# Designing a minibinder for a MarR family regulator

The target is the MarR family transcriptional regulator for hemolysin from Fournierella massiliensis.

Target sequence: MELVNGLRVITRFYDTQRRAVCRRLGISQMEFDILVFLHNNPGRDTARDIVALRGLPKSNVSQAVEVLMGKGMLARRQDAEDRRRVHLSLTEEADRLMPELLAAQQTFWEQAFRDFSAEDAACFAALYGRIVNNLAGKGENRNE

Starting binder: SEDERRNRRIERSLERMAFAYRSRDPFGFFEQARRAAEDFAAGPPEAVRPEDVAALYHLLVLHVEQAVQ

This is the structural model for those sequences.
């Protein structure tokens, strides 16, 4: 239960950051998610990719894509072989907004890891690495 | 069964976490982490697959490392 409660605190915080940006820029949270997804994943540019990899409802993605195209933030091209597949690209208008969208992610990083030292991160990774090392010696002994 | 459907949802959430990690997308990452954790809590403890719990914690460690780099 501690894990679930902690993750709910974290997700509530980023929701607040995202909502504030969305209100200021006049876009929906779904539109925010689509724009950032395409920015961060240039090799994954279809509506199907967004639905599957981000876990967003297909109808909501389709509607938000139409809205974003109407706002001049996305361009669409139908796949030559599969008419159900939509390829999307960010326009210059989307690129102008992108720094503000990414700043919400940056604010999350800064707030979540406030007072988090490099030593704290190294300790966290080292404790996990100790588990890995304890088990690796049993299954493999390689000299690379 | 309900346990099997819940476990498939967990697996999808973990896959999406891994993708979000590679994409440097903390919003997607924690949204999927929350979904997986809620599904773990929704079923009986004996239905929880230990490898899925381990995968969740492994992804959380990777995310922390990414955050401080």
């Amino acid at each position: 239960m501690e894990l679930v409660n902690g993750l709910r605190v974290i997700t509530r915080f980023y929701d607040t950051q995202r909502r504030a940006v969305c209100r200021r820029l006049g876009i929906s949270q779904m539109e925010f998610d689509i724009l950032v997804f395409l920015h961060n994943n240039p090799g994954r540019d279809t509506a199907r990719d967004i639905v599957a990899l981000r876990g967003l409802p297909k109808s909501n993605v389709s509607q938000a894509v139409e809205v974003l195209m109407g706002k001049g933030m996305l361009a669409r091209r139908q796949d030559a072989e599969d008419r159900r597949r939509v390829h999307l690209s960010l326009t210059e208008e989307a690129d102008r907004l992108m720094p503000e969208l990414l700043a919400a992610q940056q604010t999350f990083w800064e707030q979540a890891f406030r007072d988090f030292s490099a030593e704290d991160a190294a300790c966290f990774a080292a404790l996990y690495g100790r588990i890995v090392n304890n088990l690796a010696g049993k299954g493999e002994n390689r000299n690379e | 069964s309900e346990d099997e459907r819940r476990n498939r949802r967990i697996e999808r959430s973990l896959e999406r976490m891994a993708f979000a990690y590679r994409s440097r997308d903390p919003f997607g990452f924690f949204e999927q982490a929350r979904r997986a954790a809620e599904d773990f809590a929704a079923g009986p403890p004996e239905a929880v697959r230990p490898e899925d719990v381990a995968a969740l914690y492994h992804l959380l460690v990777l995310h922390v490392e990414q955050a401080v780099q």

All structures and effects of sequence changes described here are computed predictions, not measurements.

## The binder's second helix and its neighbors

Is a binder carrying A33I and R34H likely to gain or lose affinity? It is likely to lose it. In the starting second helix, Ala33 touches the target's Leu7, and Arg34 lies along Leu7, Arg8 and Thr11. The variant cannot be placed reliably, so any explanation is an inference: isoleucine may crowd Leu7, or histidine may lack arginine's reach.

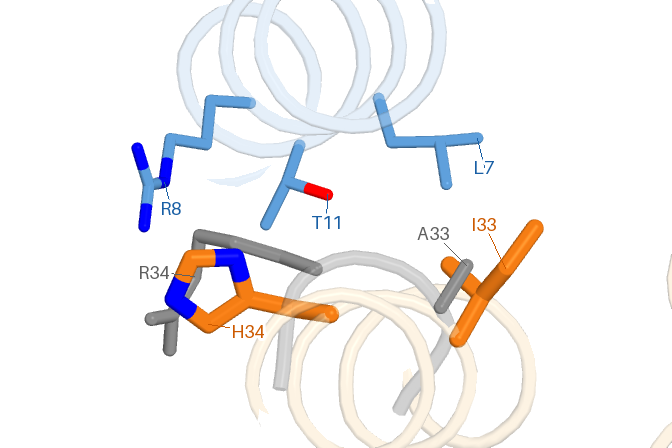
A33I and R34H near the target's Leu7, Arg8 and Thr11, with old side chains gray, new ones orange and target residues blue. Dashes in these pictures mark polar contacts in a single prediction; only those that persist from model to model count as bonds in the text.

Are G28N, F30L, H63F and E65R together likely to strengthen binding? Yes, likely. Gly28 only grazes the target's Arg54, whereas Asn28 rests against it and hydrogen-bonds to the Leu53 backbone. Leu30 keeps the target's Ile10 and Phe108 as partners while trading Leu7 for Tyr14. In the third helix, Phe63 meets the target's Trp109 as histidine did, and Arg65 has less contact with Ala125 than glutamate had. The new hydrogen bond may help, but the credit is shared, and all four edits enter the best design so far.

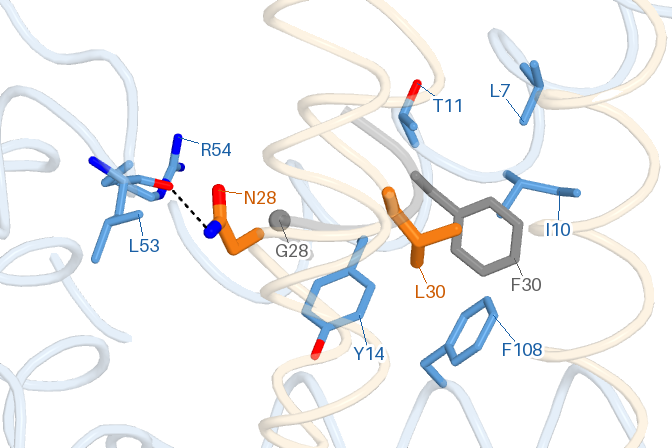
G28N and F30L among the target's Ile10, Tyr14, Leu53, Arg54 and Phe108.

What do D25S and P26F mean for binding? Predicted binding drops sharply. The binder's loop residue Asp25 hydrogen-bonds to the target's Asn40 and Asn41, while Pro26 begins the second helix against Gln105 and Trp109. Serine may be too short to keep those bonds, and phenylalanine gives up proline's compact, rigid shape.

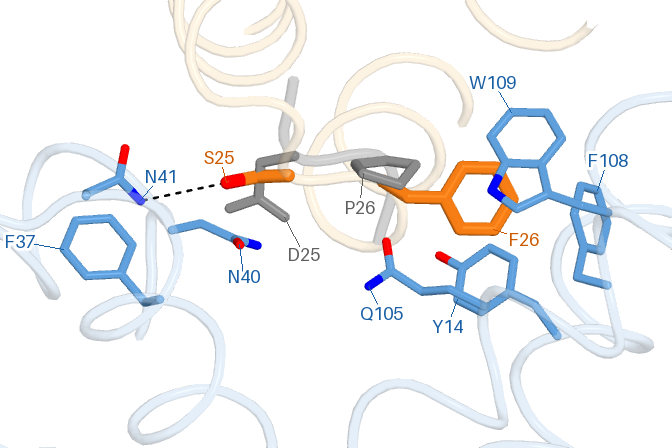
D25S and P26F near the target's Asn40, Asn41, Gln105 and Trp109.

Is binding better after R16K, P26S, R35K and A67S, or not? It is predicted to be much worse. The binder's Arg16 and Arg35 hydrogen-bond to the target backbone at Ala52 and Gly55, respectively. Lysine keeps their charge but lacks arginine's broad hydrogen-bonding tip. The serines put polar groups where Pro26 and Ala67 touch the target's Trp109, so either pair of edits could be responsible.

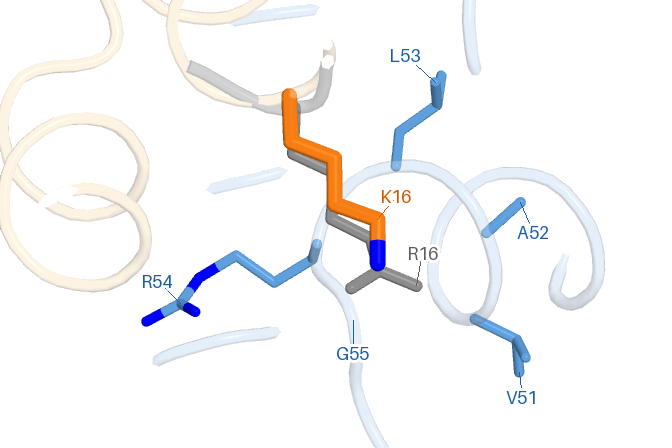
R16K beside the target's Ala52, Leu53 and Gly55.

With R12N, L30S, R35N and V64T, would the binder lose its grip? Yes, its modelled grip loosens greatly. The binder's Arg12 has no consistent partner, but Leu30 sits against the target's Ile10, Tyr14 and Phe108, and Val64 against Phe113 and Phe124. Serine and threonine probably suit those oily surfaces poorly, and Asn35 may fall short of the target's Gly55.

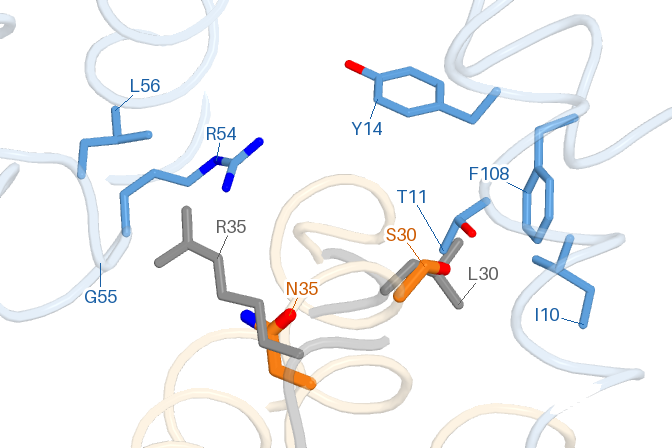
L30S and R35N near the target's Ile10, Tyr14, Gly55 and Phe108.

## Around the target's Tyr14 and Arg54

Should we expect E31R and Y57M to raise or lower affinity? We should expect a steep fall. The binder's Glu31 lies against the target's Arg54, so the edit would bring two positive charges together. In the third helix, methionine also removes the Tyr57 ring that touches the target's Leu3.

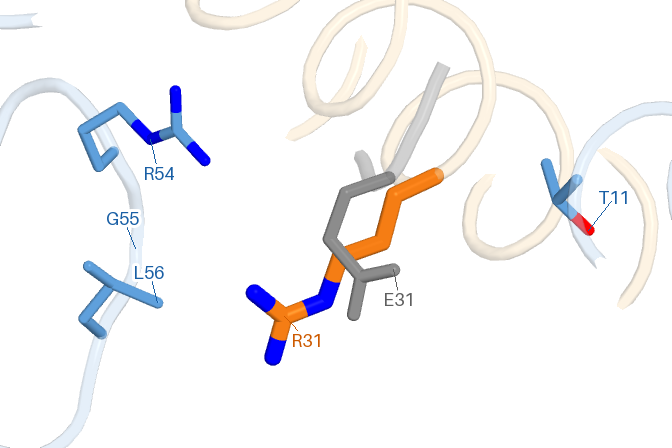
E31R near the target's Arg54, Gly55 and Leu56.

Are R12I, R16S, L30T and A33I likely to strengthen binding? No, they probably weaken it greatly. Position 12 has no regular contact to lose, but Ser16 is unlikely to reach the target's Ala52 backbone. Thr30 offers less nonpolar surface than leucine, and Ile33 again adds bulk beside the target's Leu7.

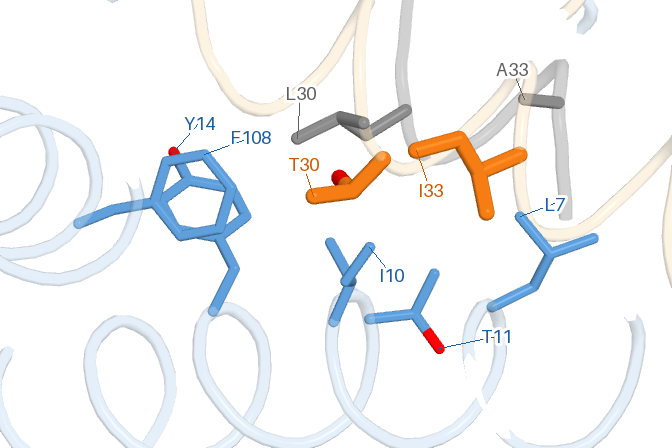
L30T and A33I beside the target's Leu7, Ile10, Tyr14 and Phe108.

How do F27L and L56Y affect binding? They reduce it in the prediction. The binder's Phe27 leans on the target's Tyr14 and hydrogen-bonds to it through its own backbone, while Leu56 touches Leu3. Leucine may fit Tyr14 less well, or tyrosine may be too large at 56. Without a dependable model of the complex, the cause stays open.

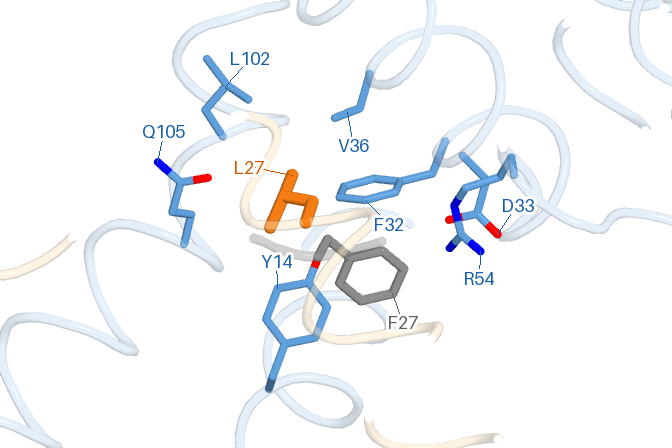
F27L among the target's Tyr14, Phe32, Asp33 and Val36.

Does binding improve after R35E and H58L? No, it is predicted to be far worse. The binder's Arg35 sits near the target's positive Arg54, so glutamate looks attractive on charge alone. Yet its side chain cannot donate a hydrogen bond to the Gly55 backbone as arginine's can. That may matter more, although replacing His58 against the target's Tyr128 could also be costly.

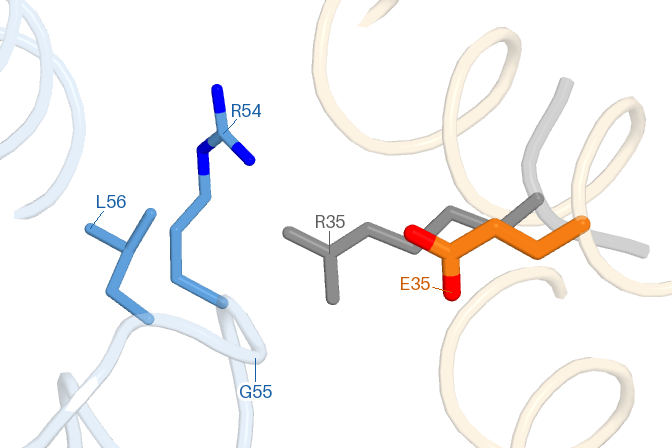
R35E beside the target's Arg54, Gly55 and Leu56.

Would F27Y and E31R loosen the binder's hold? Yes, the computed hold is much looser. Tyrosine adds a hydroxyl to the ring beside the target's Tyr14, and Arg31 again replaces an acid next to Arg54. Both variants with Arg31 fare badly, which suggests repulsion, though neither tests it alone.

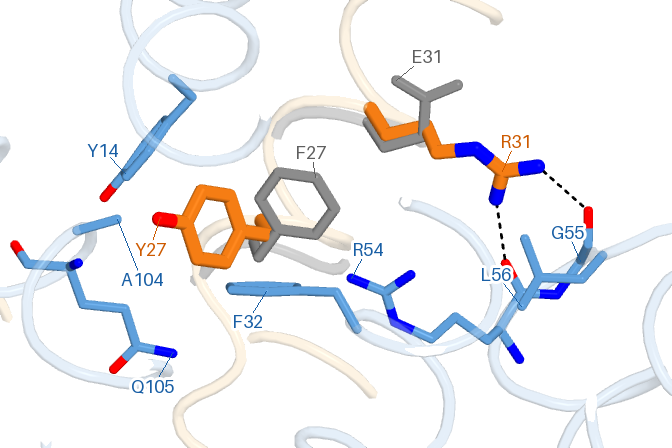
F27Y and E31R near the target's Tyr14, Phe32 and Arg54.

Is affinity likely to rise or fall with N28S, L30Q, E31D and A37I? It is likely to fall a long way. Ser28 may miss the target's Leu53 backbone, Gln30 puts a polar group into leucine's hydrophobic site, and Ile37 may crowd the target's Val4. Asp31 keeps the negative charge beside Arg54, and its own effect cannot be read in this round.

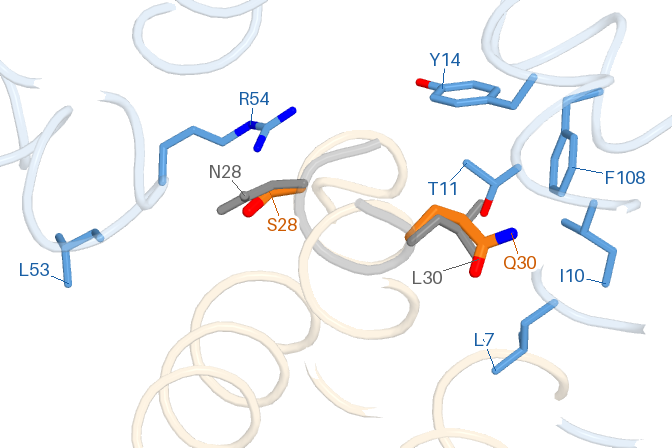
N28S and L30Q near the target's Ile10, Tyr14, Leu53, Arg54 and Phe108.

Are F27N and Q66R likely to strengthen binding? Yes, and the predicted gain is large. Where Phe27 engages the target's Tyr14, Asn27 hydrogen-bonds to both Tyr14 and Asp33 and also touches Val36. Nearby, the binder's Glu31 gains a salt bridge to the target's Arg18, and in the third helix Arg65 settles against Tyr128. Position 66 has no lasting contact before or after, so a small polar group fitting a partly polar site at 27 is the likelier explanation, though it is not isolated. Both edits join the best design so far.

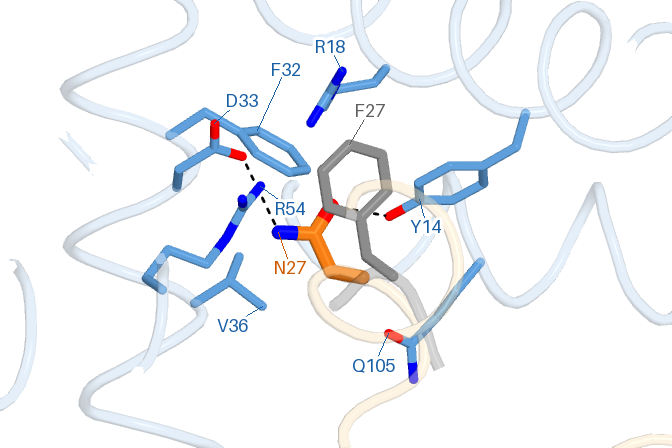
F27N among the target's Tyr14, Arg18, Asp33 and Val36.

## The third helix and the charged patch

What follows for binding from Q32E and H58R? The prediction is a severe reduction. The binder's Gln32 hydrogen-bonds to the backbone of the target's Arg54, and glutamate lacks the amide that can donate such a bond. His58 now only brushes the target's Tyr128, so there is little contact to lose there, though a long, charged arginine might fit poorly.

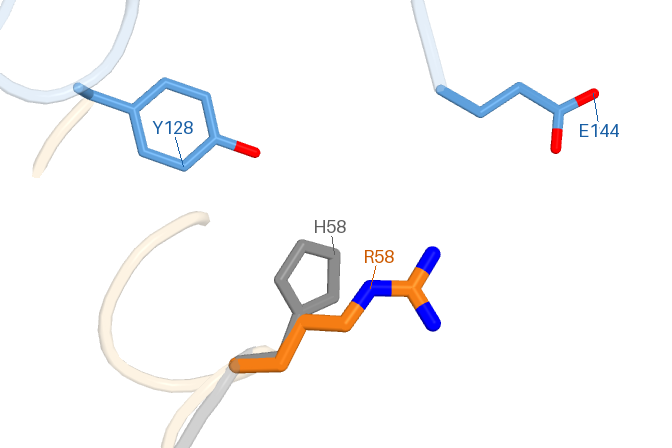
H58R near the target's Tyr128 and Glu144, with the variant laid onto the earlier design's pose.

Is binding better after E31D and L56I, or not? It is predicted to be better. Glu31 forms a salt bridge with the target's Arg18 and merely touches Arg54, whereas the shorter Asp31 bridges to both. That attraction may outweigh its closeness to the target's acidic Asp15 and Asp33. Ile56 keeps leucine's contact with the target's Leu7 but lets go of Leu3. Both edits are carried forward, and the earlier loss with Asp31 may reflect its companions or its different surroundings in that round.

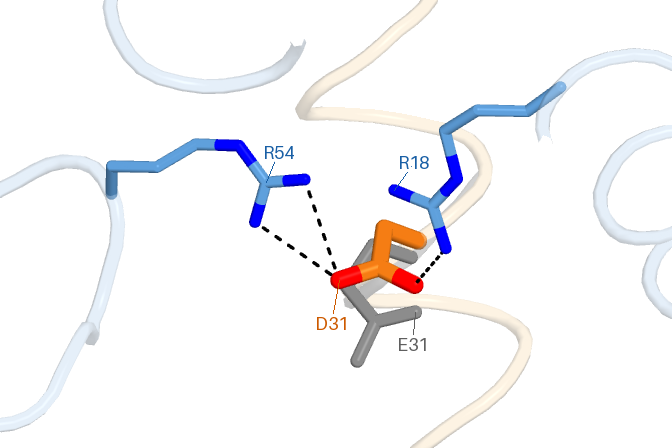
E31D with the target's Arg18 and Arg54.

If N27F and D31E were made, would the binder lose its grip? Yes, its predicted grip loosens markedly. The restored Phe27 reaches the target's Ala104 and Gln105 but loses the hydrogen bonds to Tyr14 and Asp33. Glu31 still touches the target's Arg54, but the salt bridges at this position disappear, as does the one between the binder's Glu38 and the target's Arg12. Extra surface contact apparently fails to replace this polar network.

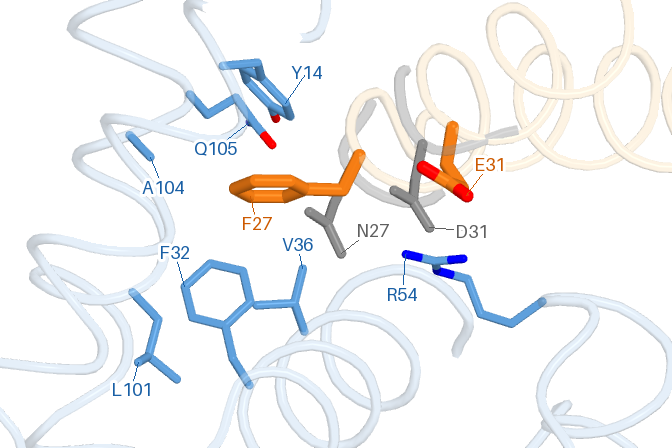
N27F and D31E near the target's Tyr14, Phe32, Val36, Arg54 and Gln105.

Are I56N and V64K likely to gain or lose affinity for the binder? They are likely to lose a great deal. In the third helix, Ile56 meets the target's Leu7, and Val64 meets Phe113 and Phe124. An amide and a charged amine would probably give up favorable contact with water and find little compensation there.

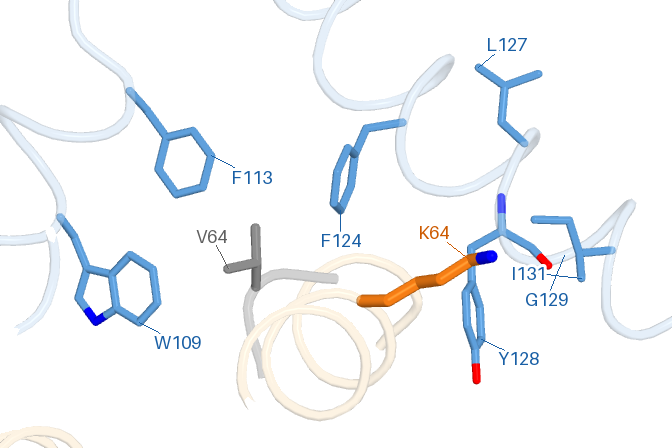
V64K near the target's Trp109, Phe113 and Phe124, with the variant laid onto the earlier design's pose.

Are R34K and A37R likely to strengthen binding? No, they probably weaken it substantially. The binder's Arg34 lies along the target's Thr11 and Asp15, a fit that lysine may not reproduce. Ala37 sits against the target's Leu7 and Arg8, where arginine could bring both crowding and repulsion.

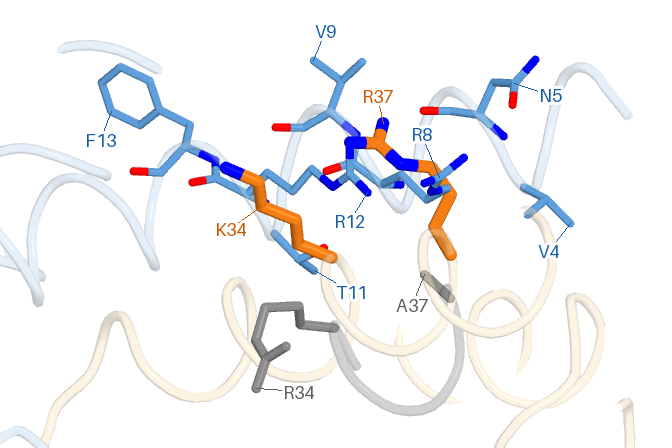
R34K and A37R near the target's Val4, Arg8, Thr11 and Arg12, with the variant laid onto the earlier design's pose.

## What this target wants

The best design overall carries F27N, N28 from G28N, F30L, E31D, L56I, H63F, E65R and Q66R. It is predicted to bind far better than the starting binder, with a confidently modelled interface.

Final binder: SEDERRNRRIERSLERMAFAYRSRDPNNFLDQARRAAEDFAAGPPEAVRPEDVAAIYHLLVLFVRRAVQ

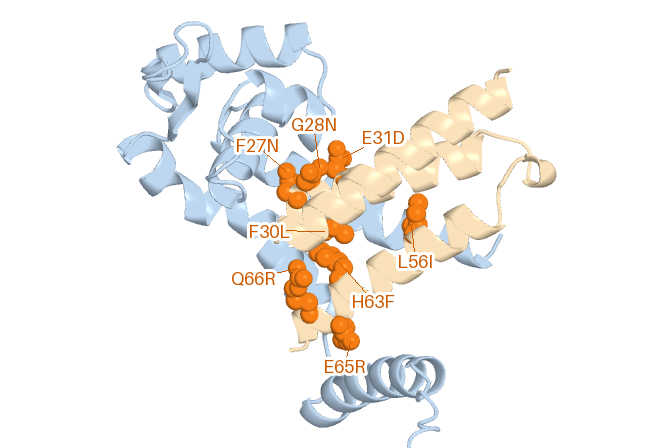
The whole final complex, with the target pale blue, the binder pale orange and side chains that differ from the start as orange spheres.

The predictions favor a polar network at the start of the binder's second helix: Asn27 for the target's Tyr14 and Asp33, Asn28 for the Leu53 backbone, and Asp31 for Arg18 and Arg54. They favor keeping the binder's Arg16, Gln32 and Arg35 as hydrogen-bond partners for the target backbone from Ala52 to Gly55. Asp25 pairs with the target's Asn40 and Asn41, and Glu38 with its Arg8 and Arg12.

Around this network, the predictions favor nonpolar side chains: Leu30 against the target's Tyr14 and Phe108, Ile56 against Leu7, Phe63 against Trp109, and Val64 against Phe113 and Phe124. Pro26, Arg34 and the small alanines at 33 and 37 appear worth keeping.

They disfavor polar residues at binder positions 30, 56 and 64, positive charge at 31, bulk at 33 and 37, and replacement of the backbone-binding side chains. Because every round combines edits, these preferences are inferences from groups of changes, and the separate worth of each residue remains uncertain.